Nanobody design against a Labilithrix Roadblock/LAMTOR2 protein

A lone tyrosine marks the binding site on the target, a Roadblock/LAMTOR2 domain-containing protein from Labilithrix. It sits in a loop after two acidic residues, and the rest of the site is helical, mixing charged and nonpolar side chains. The binder is a 122-residue nanobody. All structures and changes in binding described here are predictions, not measurements.

Target sequence: MQERRKQRSGSRDEALRLLLESVLRRSEASSIAVVDEYGLVVGGAGDEHELDILGAVAEPAASGPMSEACEQLTNGTDVLSRAVSTAHGTMFLAALGERVPRMHEAARGIERIFAMTG

Starting nanobody: QVQLVESGGGLVQAGGSLRLSCAASGSIFGINYMGWYRQAPGKQRELVAVINSKGKTKYADSVEGRSTISSDNAKNTVYLQLSSLKPEDTAVYYCNALVFGADPERGAGNYWGQGTQVTVSS

Structure prediction before any mutation:
């Protein structure tokens, strides 16, 4: 059991999980993820295979027009992605779908979560 | 369709070194990252090291300073050099890769090797 570590770092993980689940529930999206600059999904909600896709396309989708290869990975589904500067480096809040209401608020929430440094 | 083949595991004495290799083969359009996870009995699988297509590397705290991940992109192969091995490094080590266009039914695939046992004796 990870009770002692959970109290400090687990608070961040729990906050991220609650945020992403809440955002997904209000969204016209099937999956949402926070992806680090290495391409690893650090938090996610939705379909496991879609989270893999988001890991691959989050950075390209936030940085400009996606390549034809990246568009093929999404199989024609829209990707919404936003870079988020955090204390742990640049992250990407990315969703596979048409709409994420109040995405800028979600991004600020992520910034605050990662400001909870230990 | 995509296979990850690991090699280099085995039994080694504490303080020793080991080099793991993982080669990806099959229908590969591109690779986003390759890396290594490990799982000791009764424990959760944990990241050991990863290298992405831009050459950026990330290490777990438990191996930083005594591990090196590198890649040979022409061979779709990643290497993990572990040194100063400790008994707590004993685990099954799994190669992992996120591969673009590997599965026509999916846009991307997250693939895992079969695992290779690393055992560190004192």
């Amino acid at each position: 059991m990870q009770e002692r570590r959970k109290q400090r770092s687990g608070s961040r993980d729990e906050a991220l999980r609650l945020l992403l689940e809440s955002v997904l529930r209000r969204s016209e999206a099937s999956s949402i993820a926070v992806v680090d600059e290495y391409g690893l999904v650090v938090g996610g909600a939705g379909d496991e295979h879609e989270l893999d896709i988001l890991g691959a396309v989050a950075e390209p989708a936030a940085s400009g027009p996606m390549s034809e290869a990246c568009e093929q990975l999404t199989n024609g589904t829209d990707v919404l992605s936003r870079a988020v500067s955090t204390a742990h480096g640049t992250m990407f809040l990315a969703a596979l779908g048409e709409r994420v209401p109040r995405m800028h608020e979600a991004a600020r929430g992520i910034e605050r979560i990662f400001a909870m440094t230990g | 369709q995509v296979q990850l083949v690991e090699s280099g595991g085995g039994l080694v004495q504490a303080g020793g070194s080991l080099r793991l290799s993982c080669a990806a083969s099959g229908s590969i359009f591109g690779i986003n990252y390759m890396g290594w996870y490990r799982q000791a009995p009764g424990k959760q699988r944990e990241l050991v090291a990863v290298i992405n297509s831009k050459g950026k590397t990330k290490y777990a705290d438990s191996v930083e300073g005594r591990s090196t991940i590198s890649s040979d992109n022409a061979k779709n192969t990643v290497y993990l050099q572990l040194s100063s091995l400790k008994p707590e490094d004993t685990a099954v080590y799994y190669c992992n890769a996120l591969v673009f266009g590997a599965d026509p039914e999916r846009g991307a695939g997250n693939y895992w090797g079969q695992g290779t046992q690393v055992t560190v004796s004192s």

Residues are numbered sequentially along each chain, not by an antibody scheme. Each round makes its swaps in the parent, meaning the best nanobody so far.

1. F29W enlarges a CDR1 ring that rests on the target's Ala69. The swap is predicted to leave the complex about as stable as before, and the parent stays. Trp29 gives up Ala69 and only grazes the target's Gln72, which suggests this contact carries little weight.

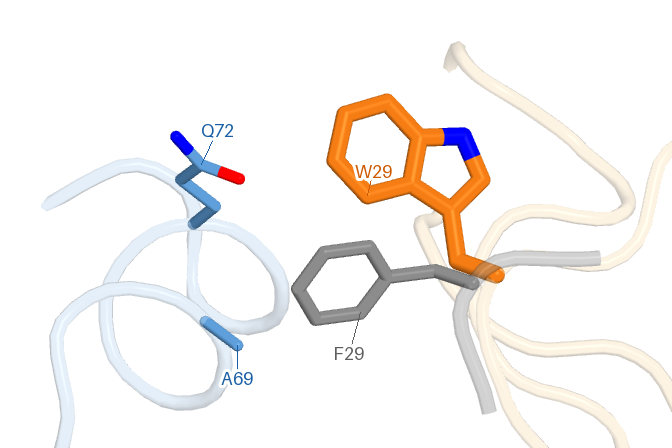
F29W near target Ala69 and Gln72, with the old side chain gray, the new one orange and target residues blue. Each close-up shows one of several predicted models, with close polar atoms joined by dashes; only those that persist from model to model count as bonds in the text.

2. K58R replaces a CDR2 lysine that forms a salt bridge with the target's Asp36 and lies against its Tyr38. Predicted binding goes down, and Lys58 stays. The variant has no reliable pose to inspect. Arginine keeps the charge, so the lysine's slimmer shape may matter too.

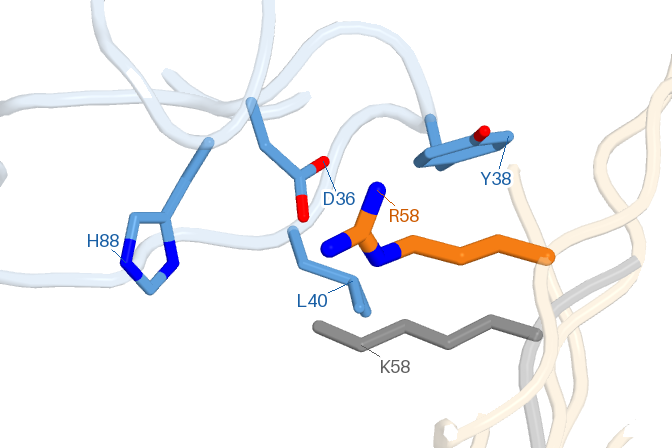
K58R with target Asp36, Tyr38, Leu40 and His88.

3. T57V/N110R changes a CDR2 threonine that brushes the target's Tyr38 and a CDR3 asparagine hydrogen-bonded to its Asp52. Interaction with the target is expected to be essentially unaffected, so neither swap is kept. Val57 still skims Tyr38, Arg110 forms a salt bridge with Asp52, and the binder's Ala108 settles against target Leu73. The bridge may merely substitute for the hydrogen bond it replaces.

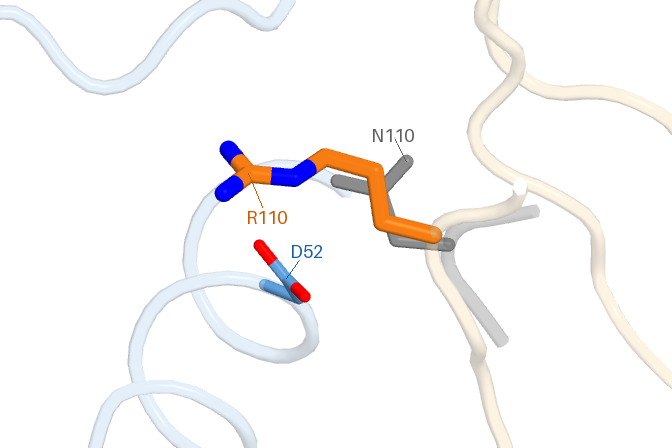
N110R beside target Asp52.

4. N32D/F100L alters Asn32 in CDR1, which touches the target's Ala56, and Phe100 in CDR3, which covers its Ala56 and Leu73. The predicted outcome for binding is a decline, and both are dropped. No dependable pose emerges. A new negative charge facing an acidic site could be responsible, as could the smaller side chain at 100.

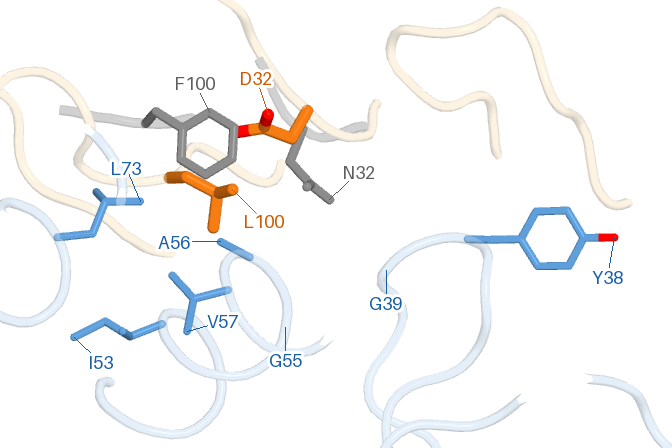
N32D/F100L laid onto the parent's pose, with target residues including Ala56 and Leu73.

5. L98A trims a CDR3 leucine lying across the target's Asp52 and Ala56. The swap destabilizes the modelled complex, so Leu98 remains. The variant cannot be placed with confidence, but a methyl group probably leaves a gap where leucine meets the helix.

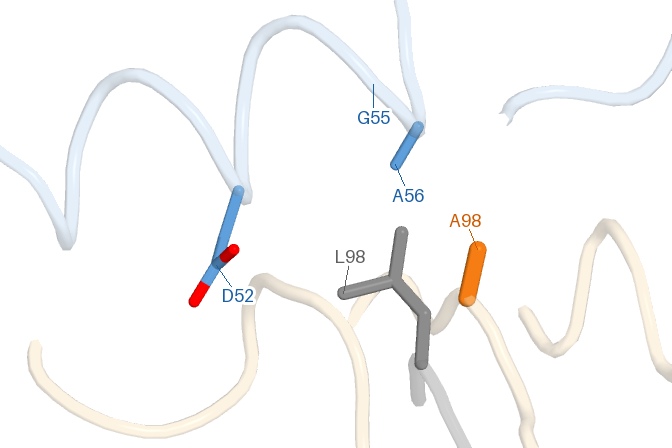
L98A with target Asp52, Gly55 and Ala56.

6. K56R/A108I changes a CDR2 lysine resting on the target's Tyr38 and a CDR3 alanine that hardly reaches its Ile53 and Leu73. Predicted binding goes up sharply, and this variant becomes the parent. Arg56 keeps the Tyr38 contact, adding a hydrogen bond to the target's Glu37 backbone and a salt bridge to its Glu59. Ile108 fits against target Asp52, Ile53 and Leu73, plausibly burying greasy surface that alanine leaves open. This round cannot divide the credit.

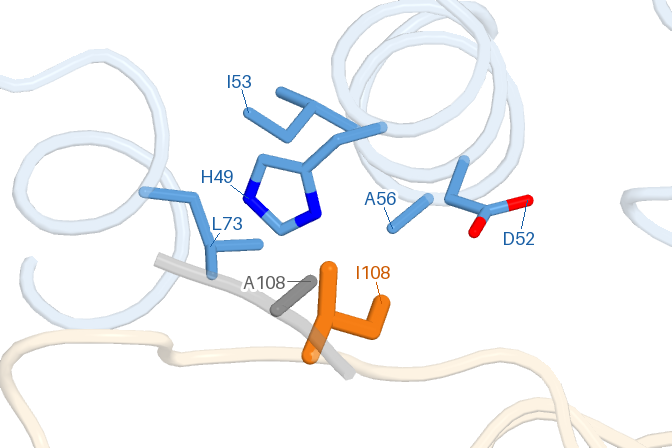
A108I with target His49, Asp52, Ile53, Ala56 and Leu73.

7. T57F/L98N replaces Thr57, at the fringe of the target's Tyr38, and Leu98, here in contact with its Asp52. Interaction is predicted to be disfavoured, and the parent stands. Phe57 still only brushes Tyr38 and Asn98 nearly loses Asp52, although the backbone of the binder's Ile108 gains a hydrogen bond to target His49. Given round 5, losing the leucine is the likelier cause.

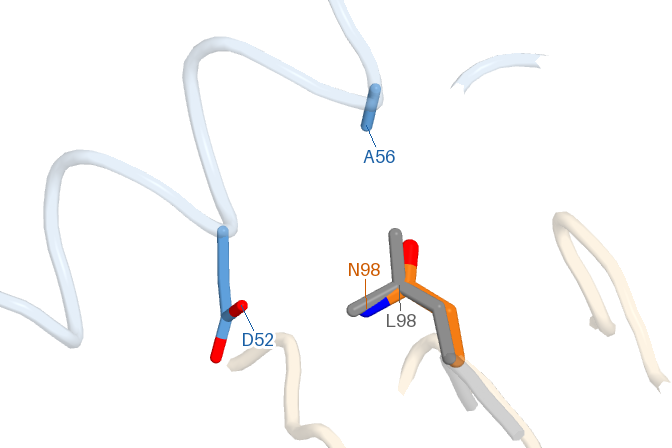
L98N with target Asp52 and Ala56.

8. R56M removes the arginine that touches the target's Tyr38, hydrogen-bonds to its Glu37 backbone and pairs with its Glu59. The computed outcome for binding is an improvement, and Met56 is carried forward. Methionine lies along Glu37 and Tyr38 with neither polar bond. Exposed polar bonds compete with water and often net little, so a flexible nonpolar chain may serve this spot better.

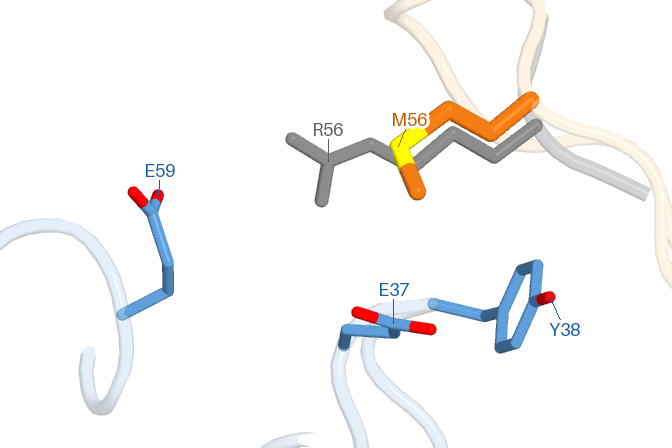
R56M with target Glu37, Tyr38 and Glu59.

9. V50I/K58W enlarges two CDR2 residues: Val50, just in reach of the target's Tyr38 and Leu40, and Lys58, the partner of its Asp36. The pair strongly destabilizes the predicted complex and is discarded. There is no trustworthy pose. Tryptophan cannot make the salt bridge, and either swap might crowd the target loop.

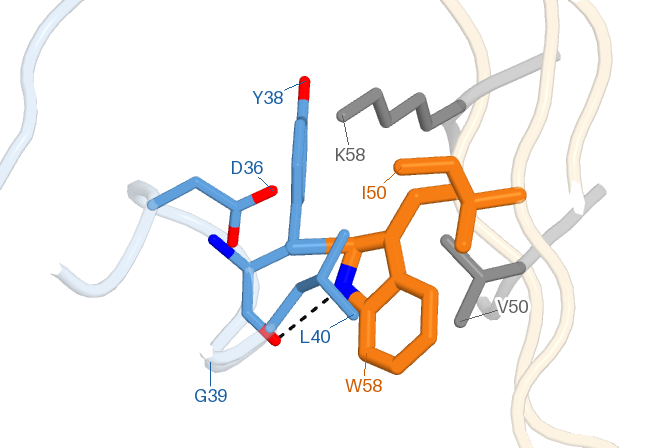
V50I/K58W with target Asp36, Tyr38, Gly39 and Leu40.

10. Y33R/T57V changes a CDR1 tyrosine lying over the target's Gly39 and Leu40, along with Thr57 at the edge of its Tyr38. Predicted binding goes up, and both swaps enter the parent. Arg33 hydrogen-bonds to the Gly39 backbone and keeps Leu40, while Val57 stays marginal. Elsewhere, the binder's Phe100 gains target Ala69 and Cys70, and its Asn110 settles against target Asp52. Arginine suits an acidic loop and seems the likelier contributor, though it is not tested alone.

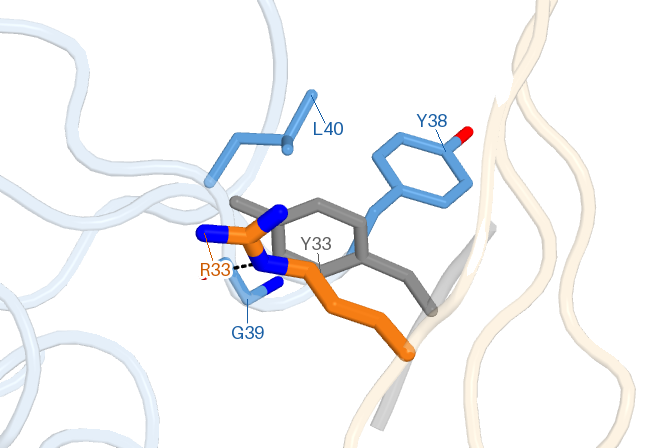
Y33R with target Tyr38, Gly39 and Leu40.

11. N52T swaps a CDR2 asparagine that, in this parent, only skims the target's Glu37 and Tyr38. Interaction is expected to be disfavoured, so Asn52 stays. Thr52 sits against Tyr38, but the binder's Phe100 loses target Ala69 and Cys70. The branched side chain may shift the whole nanobody, trading a local contact for distant ones.

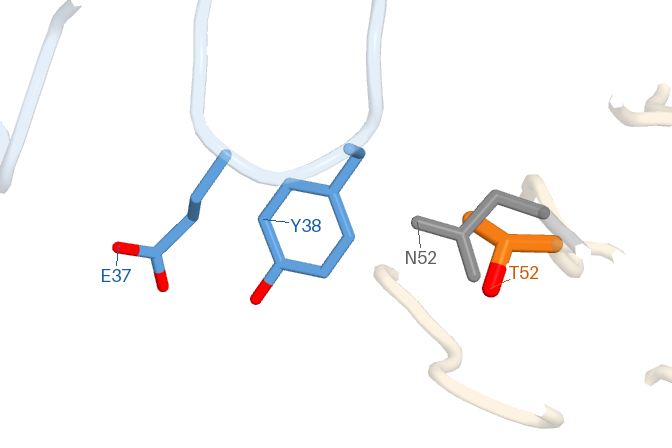
N52T with target Glu37 and Tyr38.

12. N32Q/K54A lengthens Asn32, which touches the target's Ala56, and removes a CDR2 lysine paired with its Glu59. The predicted outcome is a steep decline in binding, and neither is kept. Gln32 still meets Ala56, but Ala54 has no lasting contact. The binder's Asn52 gains target Tyr38 and a hydrogen bond to the Glu37 backbone, while its Phe100 loses target Ala69. The missing salt bridge is a plausible cause, though glutamine may contribute.

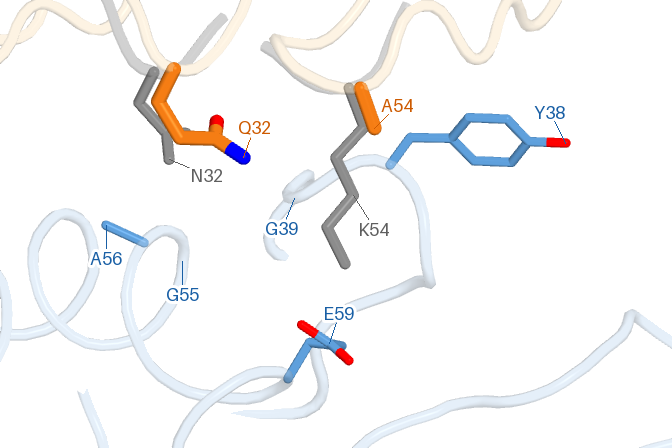
N32Q/K54A with target residues including Ala56 and Glu59.

13. F100Y/R106E changes two CDR3 residues. Phe100 spans the target's Ala56, Ala69, Cys70 and Leu73, and Arg106 leans on its His49, hydrogen-bonding to it through the binder's backbone. The pair destabilizes the modelled complex and is dropped. Tyr100 retains only Leu73, and Glu106 makes no steady contact. A hydroxyl may fit the nonpolar patch poorly, and the charge reversal may be unwelcome on this acidic face.

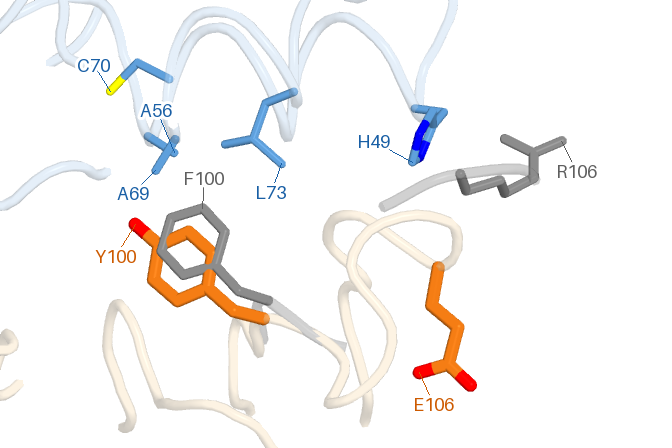
F100Y/R106E with target His49, Ala56, Ala69, Cys70 and Leu73.

14. N32Y puts a ring in place of the asparagine touching the target's Ala56. Predicted binding goes down sharply, and Asn32 stays. Tyr32 reaches Ala56, but the binder's Phe100 loses both that residue and target Cys70. The ring appears to compete with Phe100 for space.

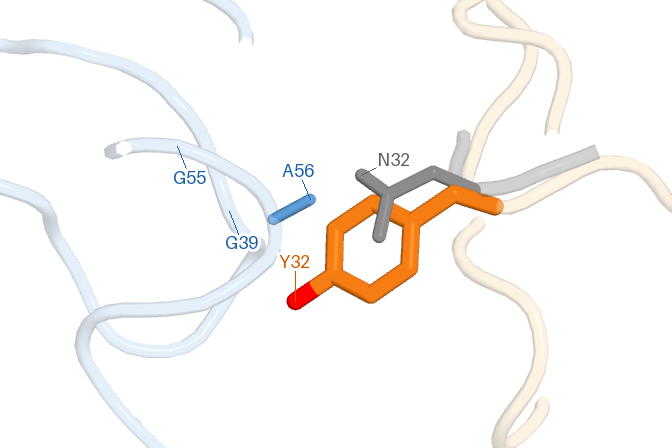
N32Y with target Gly39, Gly55 and Ala56.

15. V50P replaces a valine that now rests on the target's Leu40. Interaction is predicted to be strongly disfavoured, and Val50 remains. Pro50 still touches Leu40, while the binder's Phe100 loses target Ala69 and Cys70. Proline lacks a backbone NH and may distort the strand leading into CDR2.

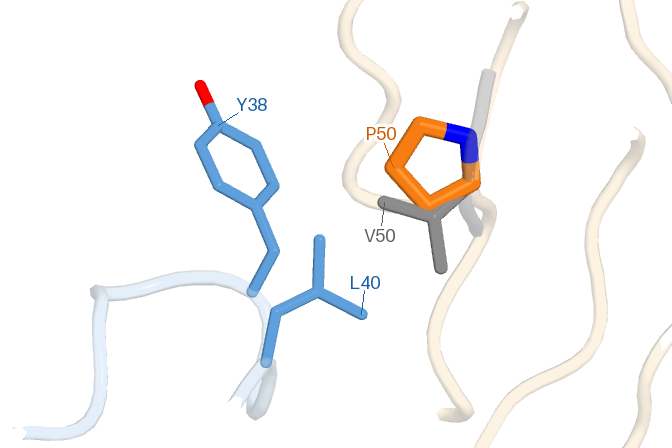
V50P with target Tyr38 and Leu40.

16. M56R/I108A reverts Met56, which lies along the target's Glu37 and Tyr38, and Ile108, which here touches its Leu73. The computed outcome is a large decline in binding, so the parent holds. No convincing pose results. The drop outweighs the difference between arginine and methionine in round 8, hinting that Ile108 matters too and supplies much of the gain in round 6.

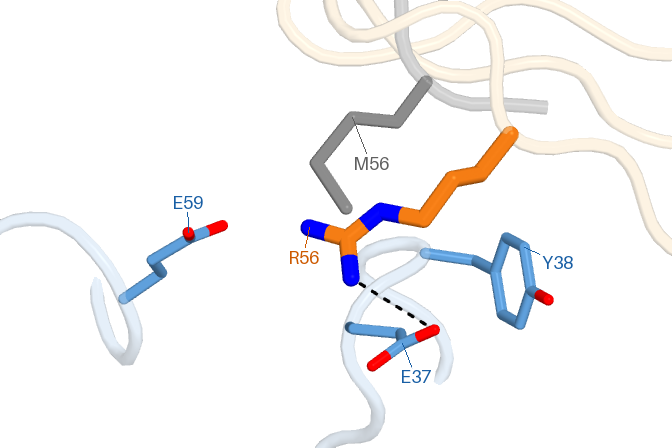
M56R with target Glu37, Tyr38 and Glu59.

17. R33E/V57I reverses the charge of Arg33, which holds the target's Gly39 backbone and Leu40, and enlarges Val57 at the rim of its Tyr38. The pair greatly destabilizes the predicted complex and is set aside. The pose is uncertain. Glutamate is the likelier cause, since its side chain cannot donate a hydrogen bond to a backbone carbonyl and the loop is already acidic.

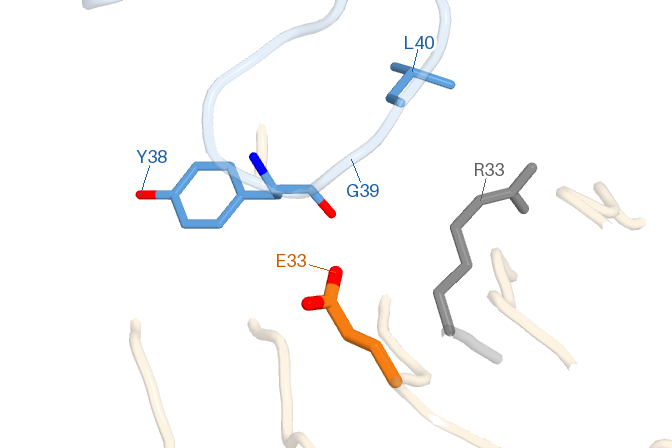
R33E with target Tyr38, Gly39 and Leu40.

18. G101L adds a side chain to a CDR3 glycine with no steady target contact. Predicted binding goes up, and the swap is kept. Leu101 has no steady contact either, so the interface does not explain the gain. Replacing a flexible glycine might steady the loop beside the binder's Phe100.

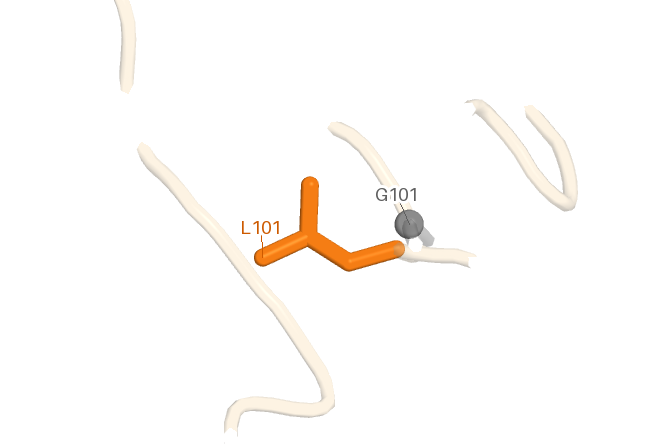
G101L, with no target residue close enough to be drawn.

The best design overall comes from round 18 and carries Y33R/K56M/T57V/G101L/A108I. It is predicted to bind far better than the starting nanobody, with a confidently modelled interface.

Final nanobody: QVQLVESGGGLVQAGGSLRLSCAASGSIFGINRMGWYRQAPGKQRELVAVINSKGMVKYADSVEGRSTISSDNAKNTVYLQLSSLKPEDTAVYYCNALVFLADPERGIGNYWGQGTQVTVSS

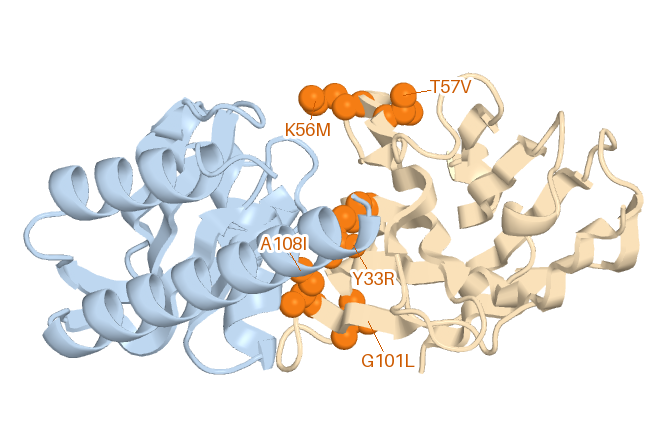
The final complex, with the target pale blue, the binder pale orange and side chains that differ from the start as orange spheres.

On the target's helices, the predictions favor nonpolar bulk from CDR3: Leu98 over target Asp52 and Ala56, Phe100 across target Ala56, Ala69, Cys70 and Leu73, and Ile108 against target Asp52 and Leu73. Around these, the binder's Asn110 hydrogen-bonds to target Asp52 and its Arg106 backbone to target His49. Leucine is preferred to glycine at binder position 101, for reasons that remain unclear.

Around the target's loop, the predictions favor well-placed positive charges and nonpolar cover. The binder's Lys58 pairs with target Asp36, its Lys54 pairs with helical Glu59, and its Arg33 bonds to the target's Gly39 backbone. Binder Met56 covers target Glu37 and Tyr38, and Val50 meets target Leu40. Binder positions 29 and 57 appear to contribute little.

The predictions argue against shrinking the binder's Leu98, a ring at 32, proline at 50, threonine at 52 and arginine at 58. Every variant that adds an acidic residue or shrinks Phe100 or Ile108 also fares worse, though each carries a second swap. An extra salt bridge is no guarantee of better predicted binding, and swaps that loosen Phe100 from its patch are best avoided, even when they add a contact elsewhere.